The target is a bacterial DUF86 domain-containing protein.

Target sequence: MVDKEKIRSKIQFIQANILKLQQLKERPQEEFLRDFRNVEAAKHLLQVSIEAMLDIANHIIARNRWTTPATSADSFKILAEKGFFSPEELETFLKMIRFRNRIVPIYQAIDDKEIYHILQRSLDDFRVFMKRIILQLF

Starting nanobody binder, numbered sequentially along the chain: QVQLVETGGGLVQPGGSLRLSCTASGFIDNILLMTWYRQAPGKQRELVAVIIAEDDETNYTDSVRGRFTISRDNTKNMVYLQMNSLKPEDTAVYYCNVNFNNSWGQGTQVTVSS

All structures here are predicted, and every effect on binding is judged from those models rather than measured.

We begin by changing the binder's leucine 32 to glutamine. This CDR1 leucine rests against the target's Gln15 and Met130. The predicted effect on the binder's hold is to loosen it. The variant cannot be placed on the target reliably, so we have no new contacts to read, though a polar amide may be a poor neighbor for methionine. The starting sequence remains our working design.

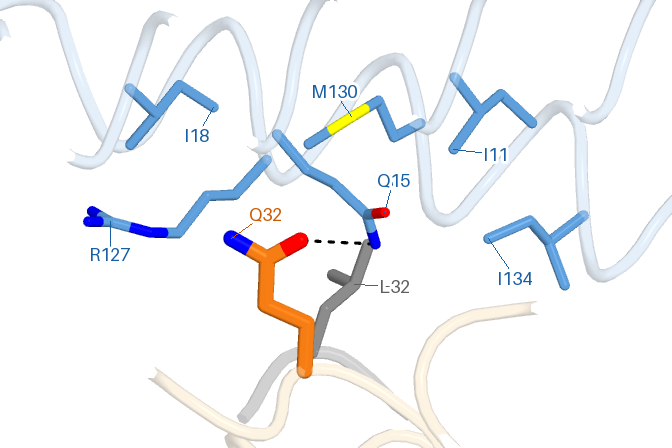
Leucine 32 to glutamine near the target's Gln15 and Met130, with the old side chain gray, the new one orange and target residues blue. These views use one predicted model apiece and draw its polar contacts as dashes; the text counts only contacts that most of the models share.

Round two takes asparagine 59 to tryptophan, in CDR2. The asparagine hydrogen-bonds to the target's backbone at Leu135 and Phe138. Adding this substitution should make binding weaker. Again no trustworthy arrangement emerges. A bulky indole probably cannot reproduce the bonds of a small amide, and we keep asparagine.

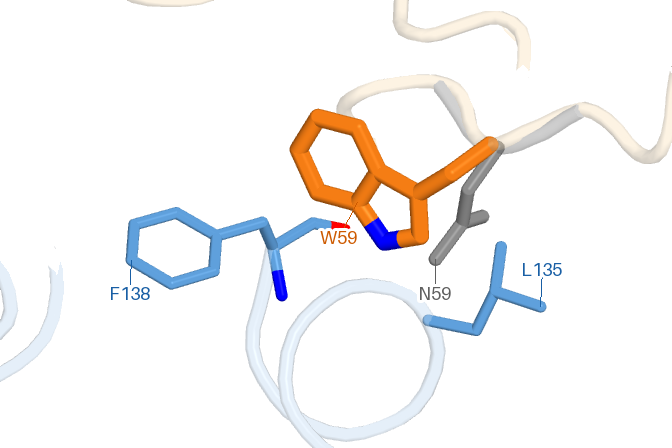
Asparagine 59 to tryptophan, laid onto the earlier pose beside the target's Leu135 and Phe138.

Next comes phenylalanine 100 to methionine, in CDR3. The ring lies against the target's Arg8, Ile11, Gln12 and Ile134, and its backbone hydrogen-bonds to Gln12. We flag this one as likely to leave predicted affinity about the same. Methionine keeps the backbone bond and the packing with Arg8, Ile11 and Ile134, so a long, flexible hydrophobic chain can apparently stand in for the ring. With no gain, phenylalanine stays.

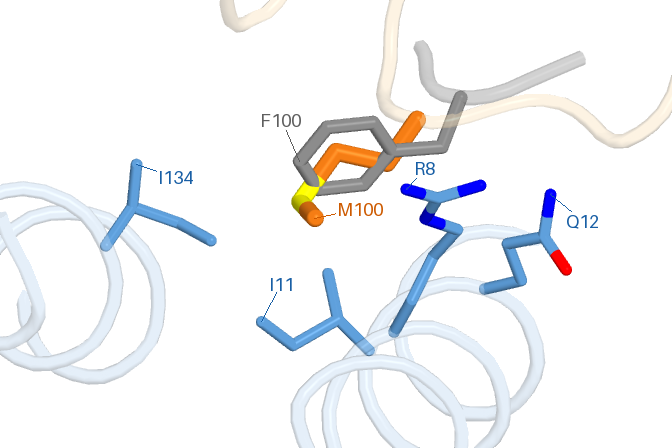
Phenylalanine 100 to methionine among the target's Arg8, Ile11, Gln12 and Ile134.

Round four changes the same phenylalanine 100 to valine, with the same target contacts at stake. Owing to this substitution, the modelled complex weakens. Its geometry is too uncertain to interpret, but valine is short and branched close to the backbone, and may lack the reach of methionine or phenylalanine. We set it aside.

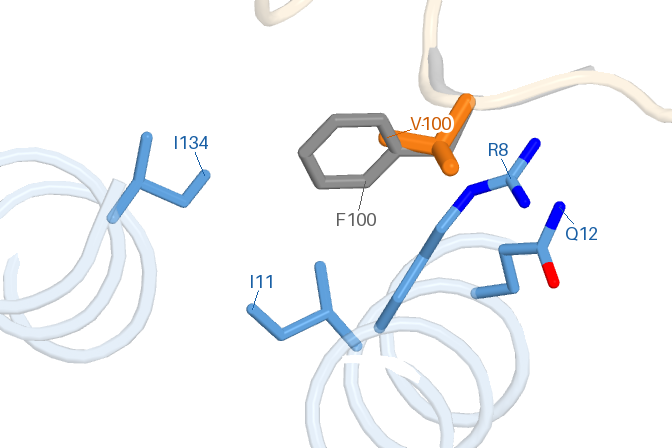
Valine replacing phenylalanine 100, laid onto the earlier pose by the target's Arg8, Ile11, Gln12 and Ile134.

Back in CDR1, we change leucine 33 to phenylalanine. The leucine touches the target's Ile134. In the prediction, the binder's hold tightens. The ring still meets Ile134, and now the binder's Val50 does too, while its Asn101 and Asn102 form hydrogen bonds with the target's Arg8. The larger side chain may seat the neighboring loops better. This becomes the working design.

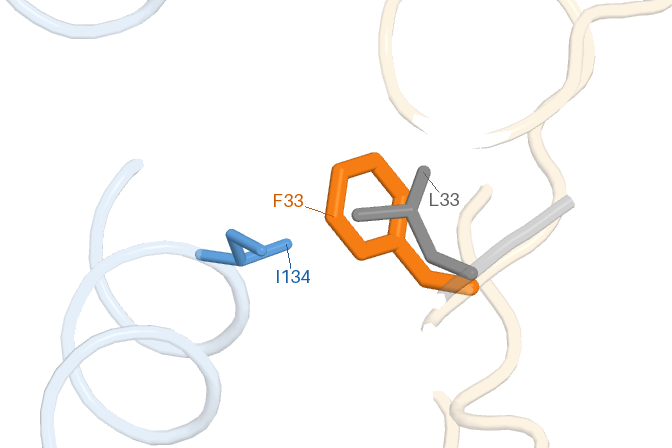
Leucine 33 to phenylalanine against the target's Ile134.

Round six makes three CDR2 substitutions: valine 50 to methionine, isoleucine 52 to glutamate and asparagine 59 to tyrosine. On the target, the valine touches Ile134 and Phe138, the isoleucine touches Lys131 and Leu135, and the asparagine bonds to Leu135's backbone and touches Phe138. Together these should weaken binding in the model. The binder shifts, with Met50 moving to Lys131 and Leu135, and Tyr59 touching Leu135 without the backbone bond. Glu52 gains a salt bridge to Lys131, but the binder's Asp55 and Glu57 lose theirs to Lys131 and Arg132. We cannot single out a culprit, and keep none of the three.

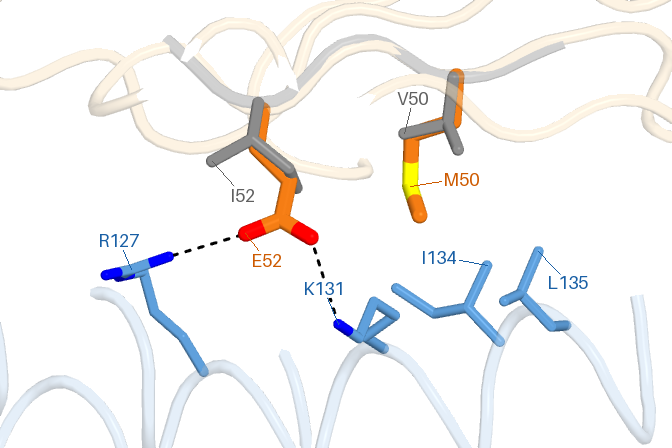
Valine 50 to methionine and isoleucine 52 to glutamate near the target's Lys131, Ile134 and Leu135, with the old binder laid onto the new pose.

Now we pair isoleucine 28 to threonine, in CDR1, with glutamate 54 to aspartate, in CDR2. Neither original residue has a steady target contact. The prediction flags little change in affinity. Thr28 stays out of contact, while Asp54 forms a salt bridge with the target's Lys131. The binder's Asp55 already pairs with that lysine, so another acid may add little. The working design is unchanged.

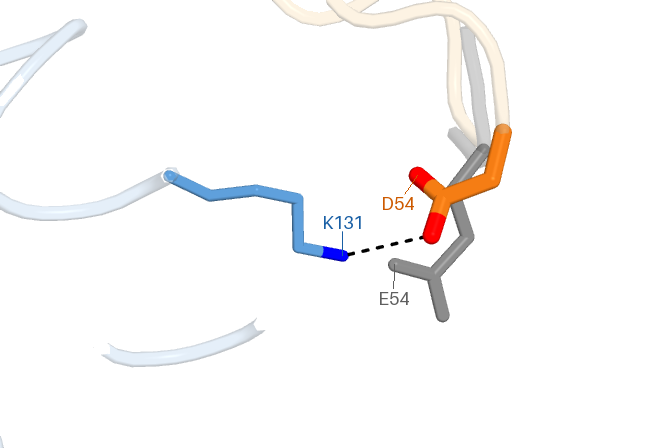
Glutamate 54 to aspartate beside the target's Lys131.

Round eight combines aspartate 29 to serine, aspartate 55 to serine and asparagine 101 to aspartate. Asp29 only grazes the target's Gln15 and Leu19, Asp55 pairs with Lys131, and Asn101 makes a backbone hydrogen bond to Arg8. With these substitutions, the computed complex strengthens. Neither serine makes steady contact, and Asp101 keeps the backbone bond. The binder's Glu54 takes over Lys131 from Asp55 and Glu57, and its Asn102 bonds to the target's Gln12. Less crowding of acids around the lysine could help, as could a negative charge near Arg8, but we cannot separate these effects. All three go forward.

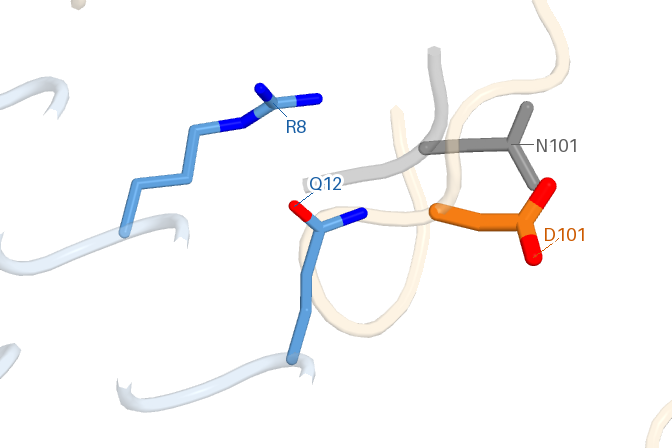
Asparagine 101 to aspartate near the target's Arg8 and Gln12.

We return to glutamate 54 to aspartate, this time alone, and with the glutamate now bridging to the target's Lys131. The predicted hold becomes tighter. Aspartate makes the same salt bridge, so the contacts do not explain the gain. Perhaps a shorter, less mobile acid pays off once the neighboring Asp55 is gone. Asp54 joins the working design.

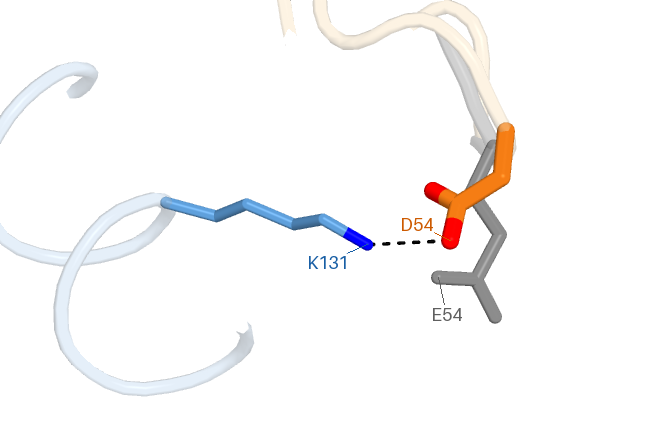
Glutamate 54 to aspartate, paired with the target's Lys131.

Round ten changes glutamate 57 to tryptophan. This CDR2 glutamate forms a salt bridge with the target's Arg132 and leans on Leu135. Adding tryptophan is expected to make binding much weaker. It still touches Leu135, but the bridge is gone and the binder shifts, separating its Val50 from the target's Phe138 and its Phe100 from Leu137. The charge pair probably helps position the binder in a way that bulk cannot. Glutamate stays.

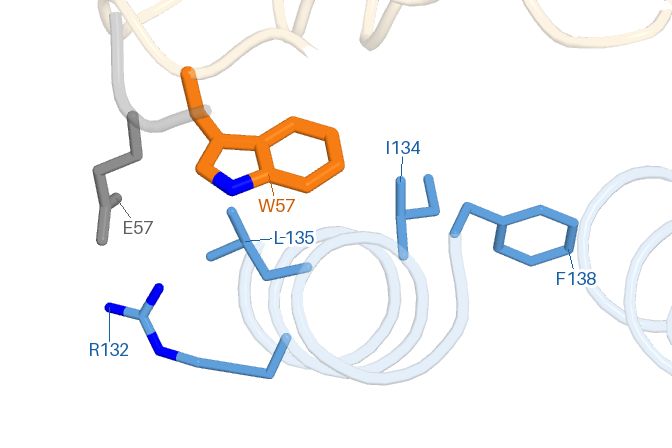
Glutamate 57 to tryptophan near the target's Arg132, Leu135 and Phe138.

Next we try phenylalanine 33 to valine, aspartate 56 to asparagine and glutamate 57 to arginine. Phe33 touches the target's Ile134, Asp56 has no steady partner, and Glu57 meets Arg132 and Leu135. Here the flag is for a large predicted loss of affinity. Val33 still reaches Ile134 and Asn56 remains free, but Arg57, while touching Leu135, puts a positive charge beside Arg132. Repulsion and lost bulk at 33 are both plausible causes. We drop the set.

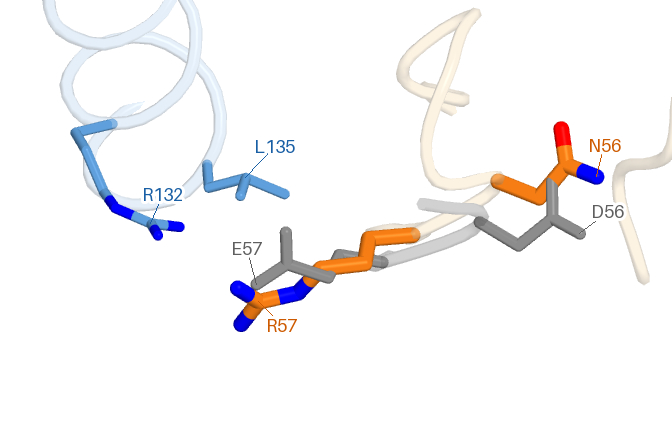
Glutamate 57 to arginine and aspartate 56 to asparagine, with the target's Arg132 and Leu135.

Round twelve changes phenylalanine 100 to tyrosine and aspartate 101 to glutamate. Phe100 now sits among the target's Arg8, Ile11, Ile134 and Leu137, with backbone bonds to Arg8 and Gln12, and Asp101 has its own backbone bond to Arg8. Owing to this pair, the modelled complex weakens sharply. Tyr100 keeps its backbone bonds but loses Leu137, and Glu101 merely brushes Arg8 and Gln12. The hydroxyl may be unwelcome near leucine, or the longer acid may unsettle the loop. Neither is kept.

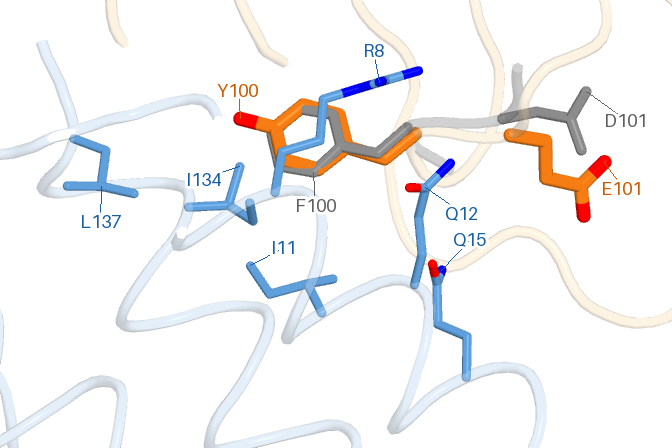
Phenylalanine 100 to tyrosine and aspartate 101 to glutamate by the target's Arg8, Gln12, Ile134 and Leu137.

We now change phenylalanine 33 to tryptophan and aspartate 56 to glycine. The phenylalanine touches the target's Ile134, and the aspartate has no lasting contact. The effect on the computed hold is to tighten it. Trp33 spreads across Ile11, Gln15, Met130, Lys131 and Ile134, linking two helical stretches of the target, while Gly56 stays out of contact. The broad indole is the likelier explanation, although glycine could contribute by easing the CDR2 turn. Both enter the working design.

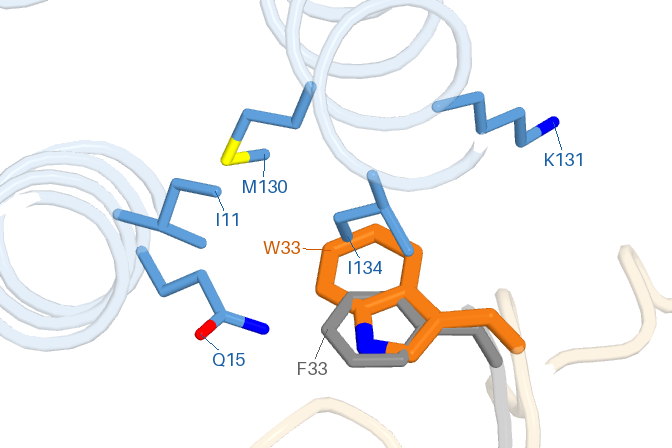
Phenylalanine 33 to tryptophan among the target's Ile11, Gln15, Met130, Lys131 and Ile134.

Round fourteen takes tryptophan 33 to valine on its own, replacing the ring that spans that patch. This should make predicted binding far weaker. Valine reaches only the target's Ile134. The binder's Leu32 moves onto Met130 and Ile134, but its Val50 loses Ile134 and Phe138, and its Asn99 loses a backbone bond to Gln15. We infer that bulk at 33 both covers the target and supports neighboring contacts. Tryptophan stays.

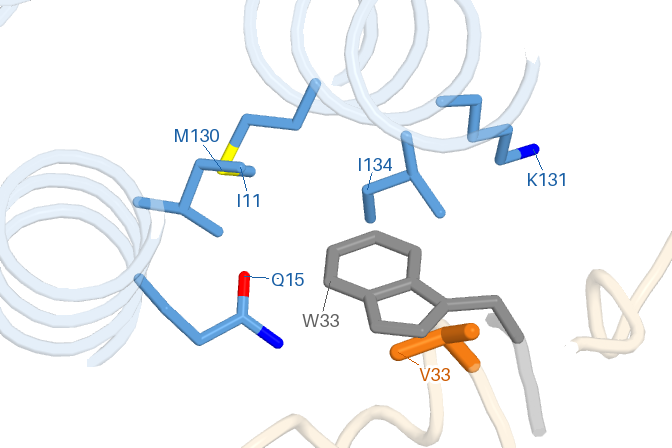
Tryptophan 33 to valine, with the target's Ile11, Gln15, Met130, Lys131 and Ile134.

Then we combine tryptophan 33 to leucine with serine 55 to aspartate. The tryptophan covers the same patch, and the serine has no steady target contact. The model flags a large loss of affinity. Leu33 touches only the target's Ile134, the binder shifts, and its Val50 again lets go of Ile134 and Phe138. Asp55 regains its salt bridge to Lys131, which apparently cannot make up for the missing ring, and may itself crowd Asp54. We keep neither.

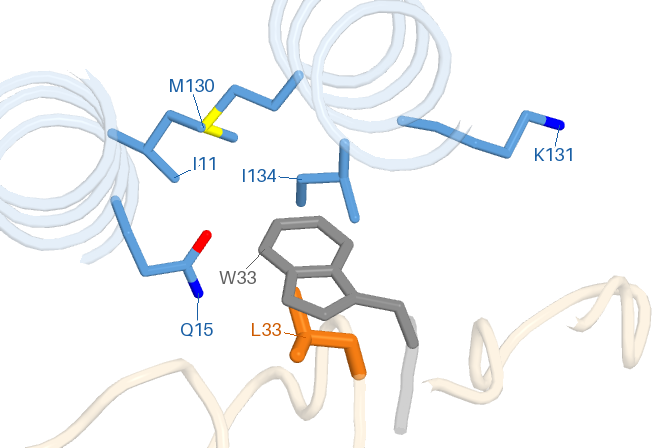
Tryptophan 33 to leucine facing the target's Ile11, Gln15, Met130, Lys131 and Ile134.

Round sixteen changes asparagine 59 to glutamate. The asparagine bonds to the backbone of the target's Leu135 and rests against Leu135 and Phe138. With this substitution, the predicted complex weakens greatly. Glu59 touches Lys131 and Leu135 and gains a salt bridge to Arg132, but gives up the backbone bond and Phe138. The binder's CDR3 also loses bonds to Arg8 and Gln12. Unlike an amide, a carboxylate cannot donate a hydrogen bond, which may be what this spot needs. Asparagine remains.

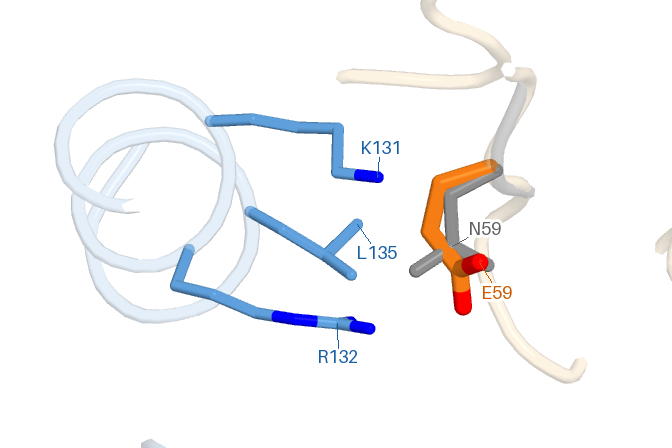
Asparagine 59 to glutamate near the target's Lys131, Arg132 and Leu135, with the old binder laid onto the new pose.

Next are leucine 32 to phenylalanine, tryptophan 33 to phenylalanine and glutamate 57 to arginine. Leu32 now lies against the target's Arg127 and Lys131, Trp33 covers its patch around Met130, and Glu57 meets Arg132 and Leu135. The predicted hold is far looser, and no dependable placement is found. The smaller ring at 33 and the reversed charge at 57 are both suspects, and we cannot judge Phe32 separately. The working design stands.

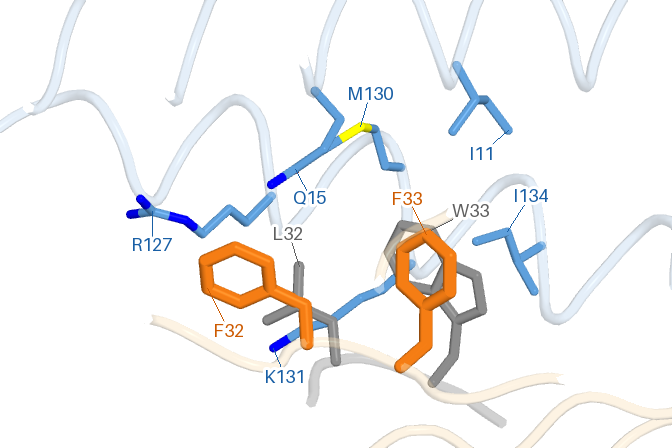
Tryptophan 33 and leucine 32, each changed to phenylalanine, near the target's Gln15, Arg127, Met130, Lys131 and Ile134.

Round eighteen changes serine 29 to leucine and glycine 56 to asparagine, neither of which steadily touches the target. Adding these should leave modelled binding about the same. Leu29 reaches the target's Leu19, while Asn56 finds no partner. The new contact probably lies too near the rim to matter much, and glycine does not seem essential. We leave both out.

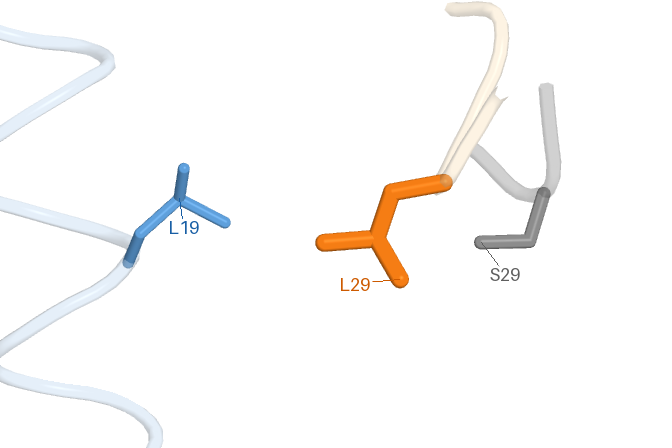
Serine 29 to leucine beside the target's Leu19, with the old binder laid onto the new pose.

The best design overall is the one from round thirteen, carrying Ser29, Trp33, Asp54, Ser55, Gly56 and Asp101. Its interface is modelled with confidence, and it is predicted to bind far better than the start.

Final sequence: QVQLVETGGGLVQPGGSLRLSCTASGFISNILWMTWYRQAPGKQRELVAVIIADSGETNYTDSVRGRFTISRDNTKNMVYLQMNSLKPEDTAVYYCNVNFDNSWGQGTQVTVSS

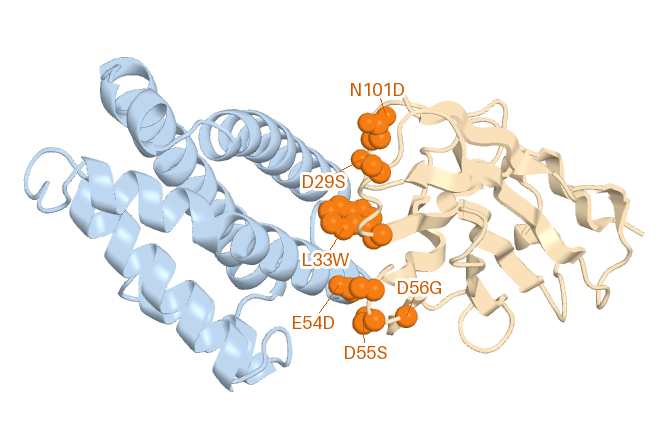
The whole final complex, with the target pale blue, the binder pale orange and side chains that differ from the start as orange spheres.

So what does this target want? The predictions favor a large aromatic at binder position 33, preferably tryptophan, covering the target's Ile11, Met130 and Ile134. At binder position 100 they favor a long hydrophobic side chain, phenylalanine or, in an early background, methionine, with the CDR3 backbone bonding to the target's Arg8 and Gln12. The binder's Leu32, Leu47, Val50 and Ile52 supply the surrounding packing.

Around that core, they favor aspartate at binder position 54 for the target's Lys131, glutamate at 57 for Arg132, and asparagine at 59 for the backbone of Leu135. Binder positions 28, 29 and 56 appear more forgiving. The models argue against small side chains at 33 or 100, glutamine at 32, losing the acid at 57, and trading away the amide at 59, even for a new salt bridge.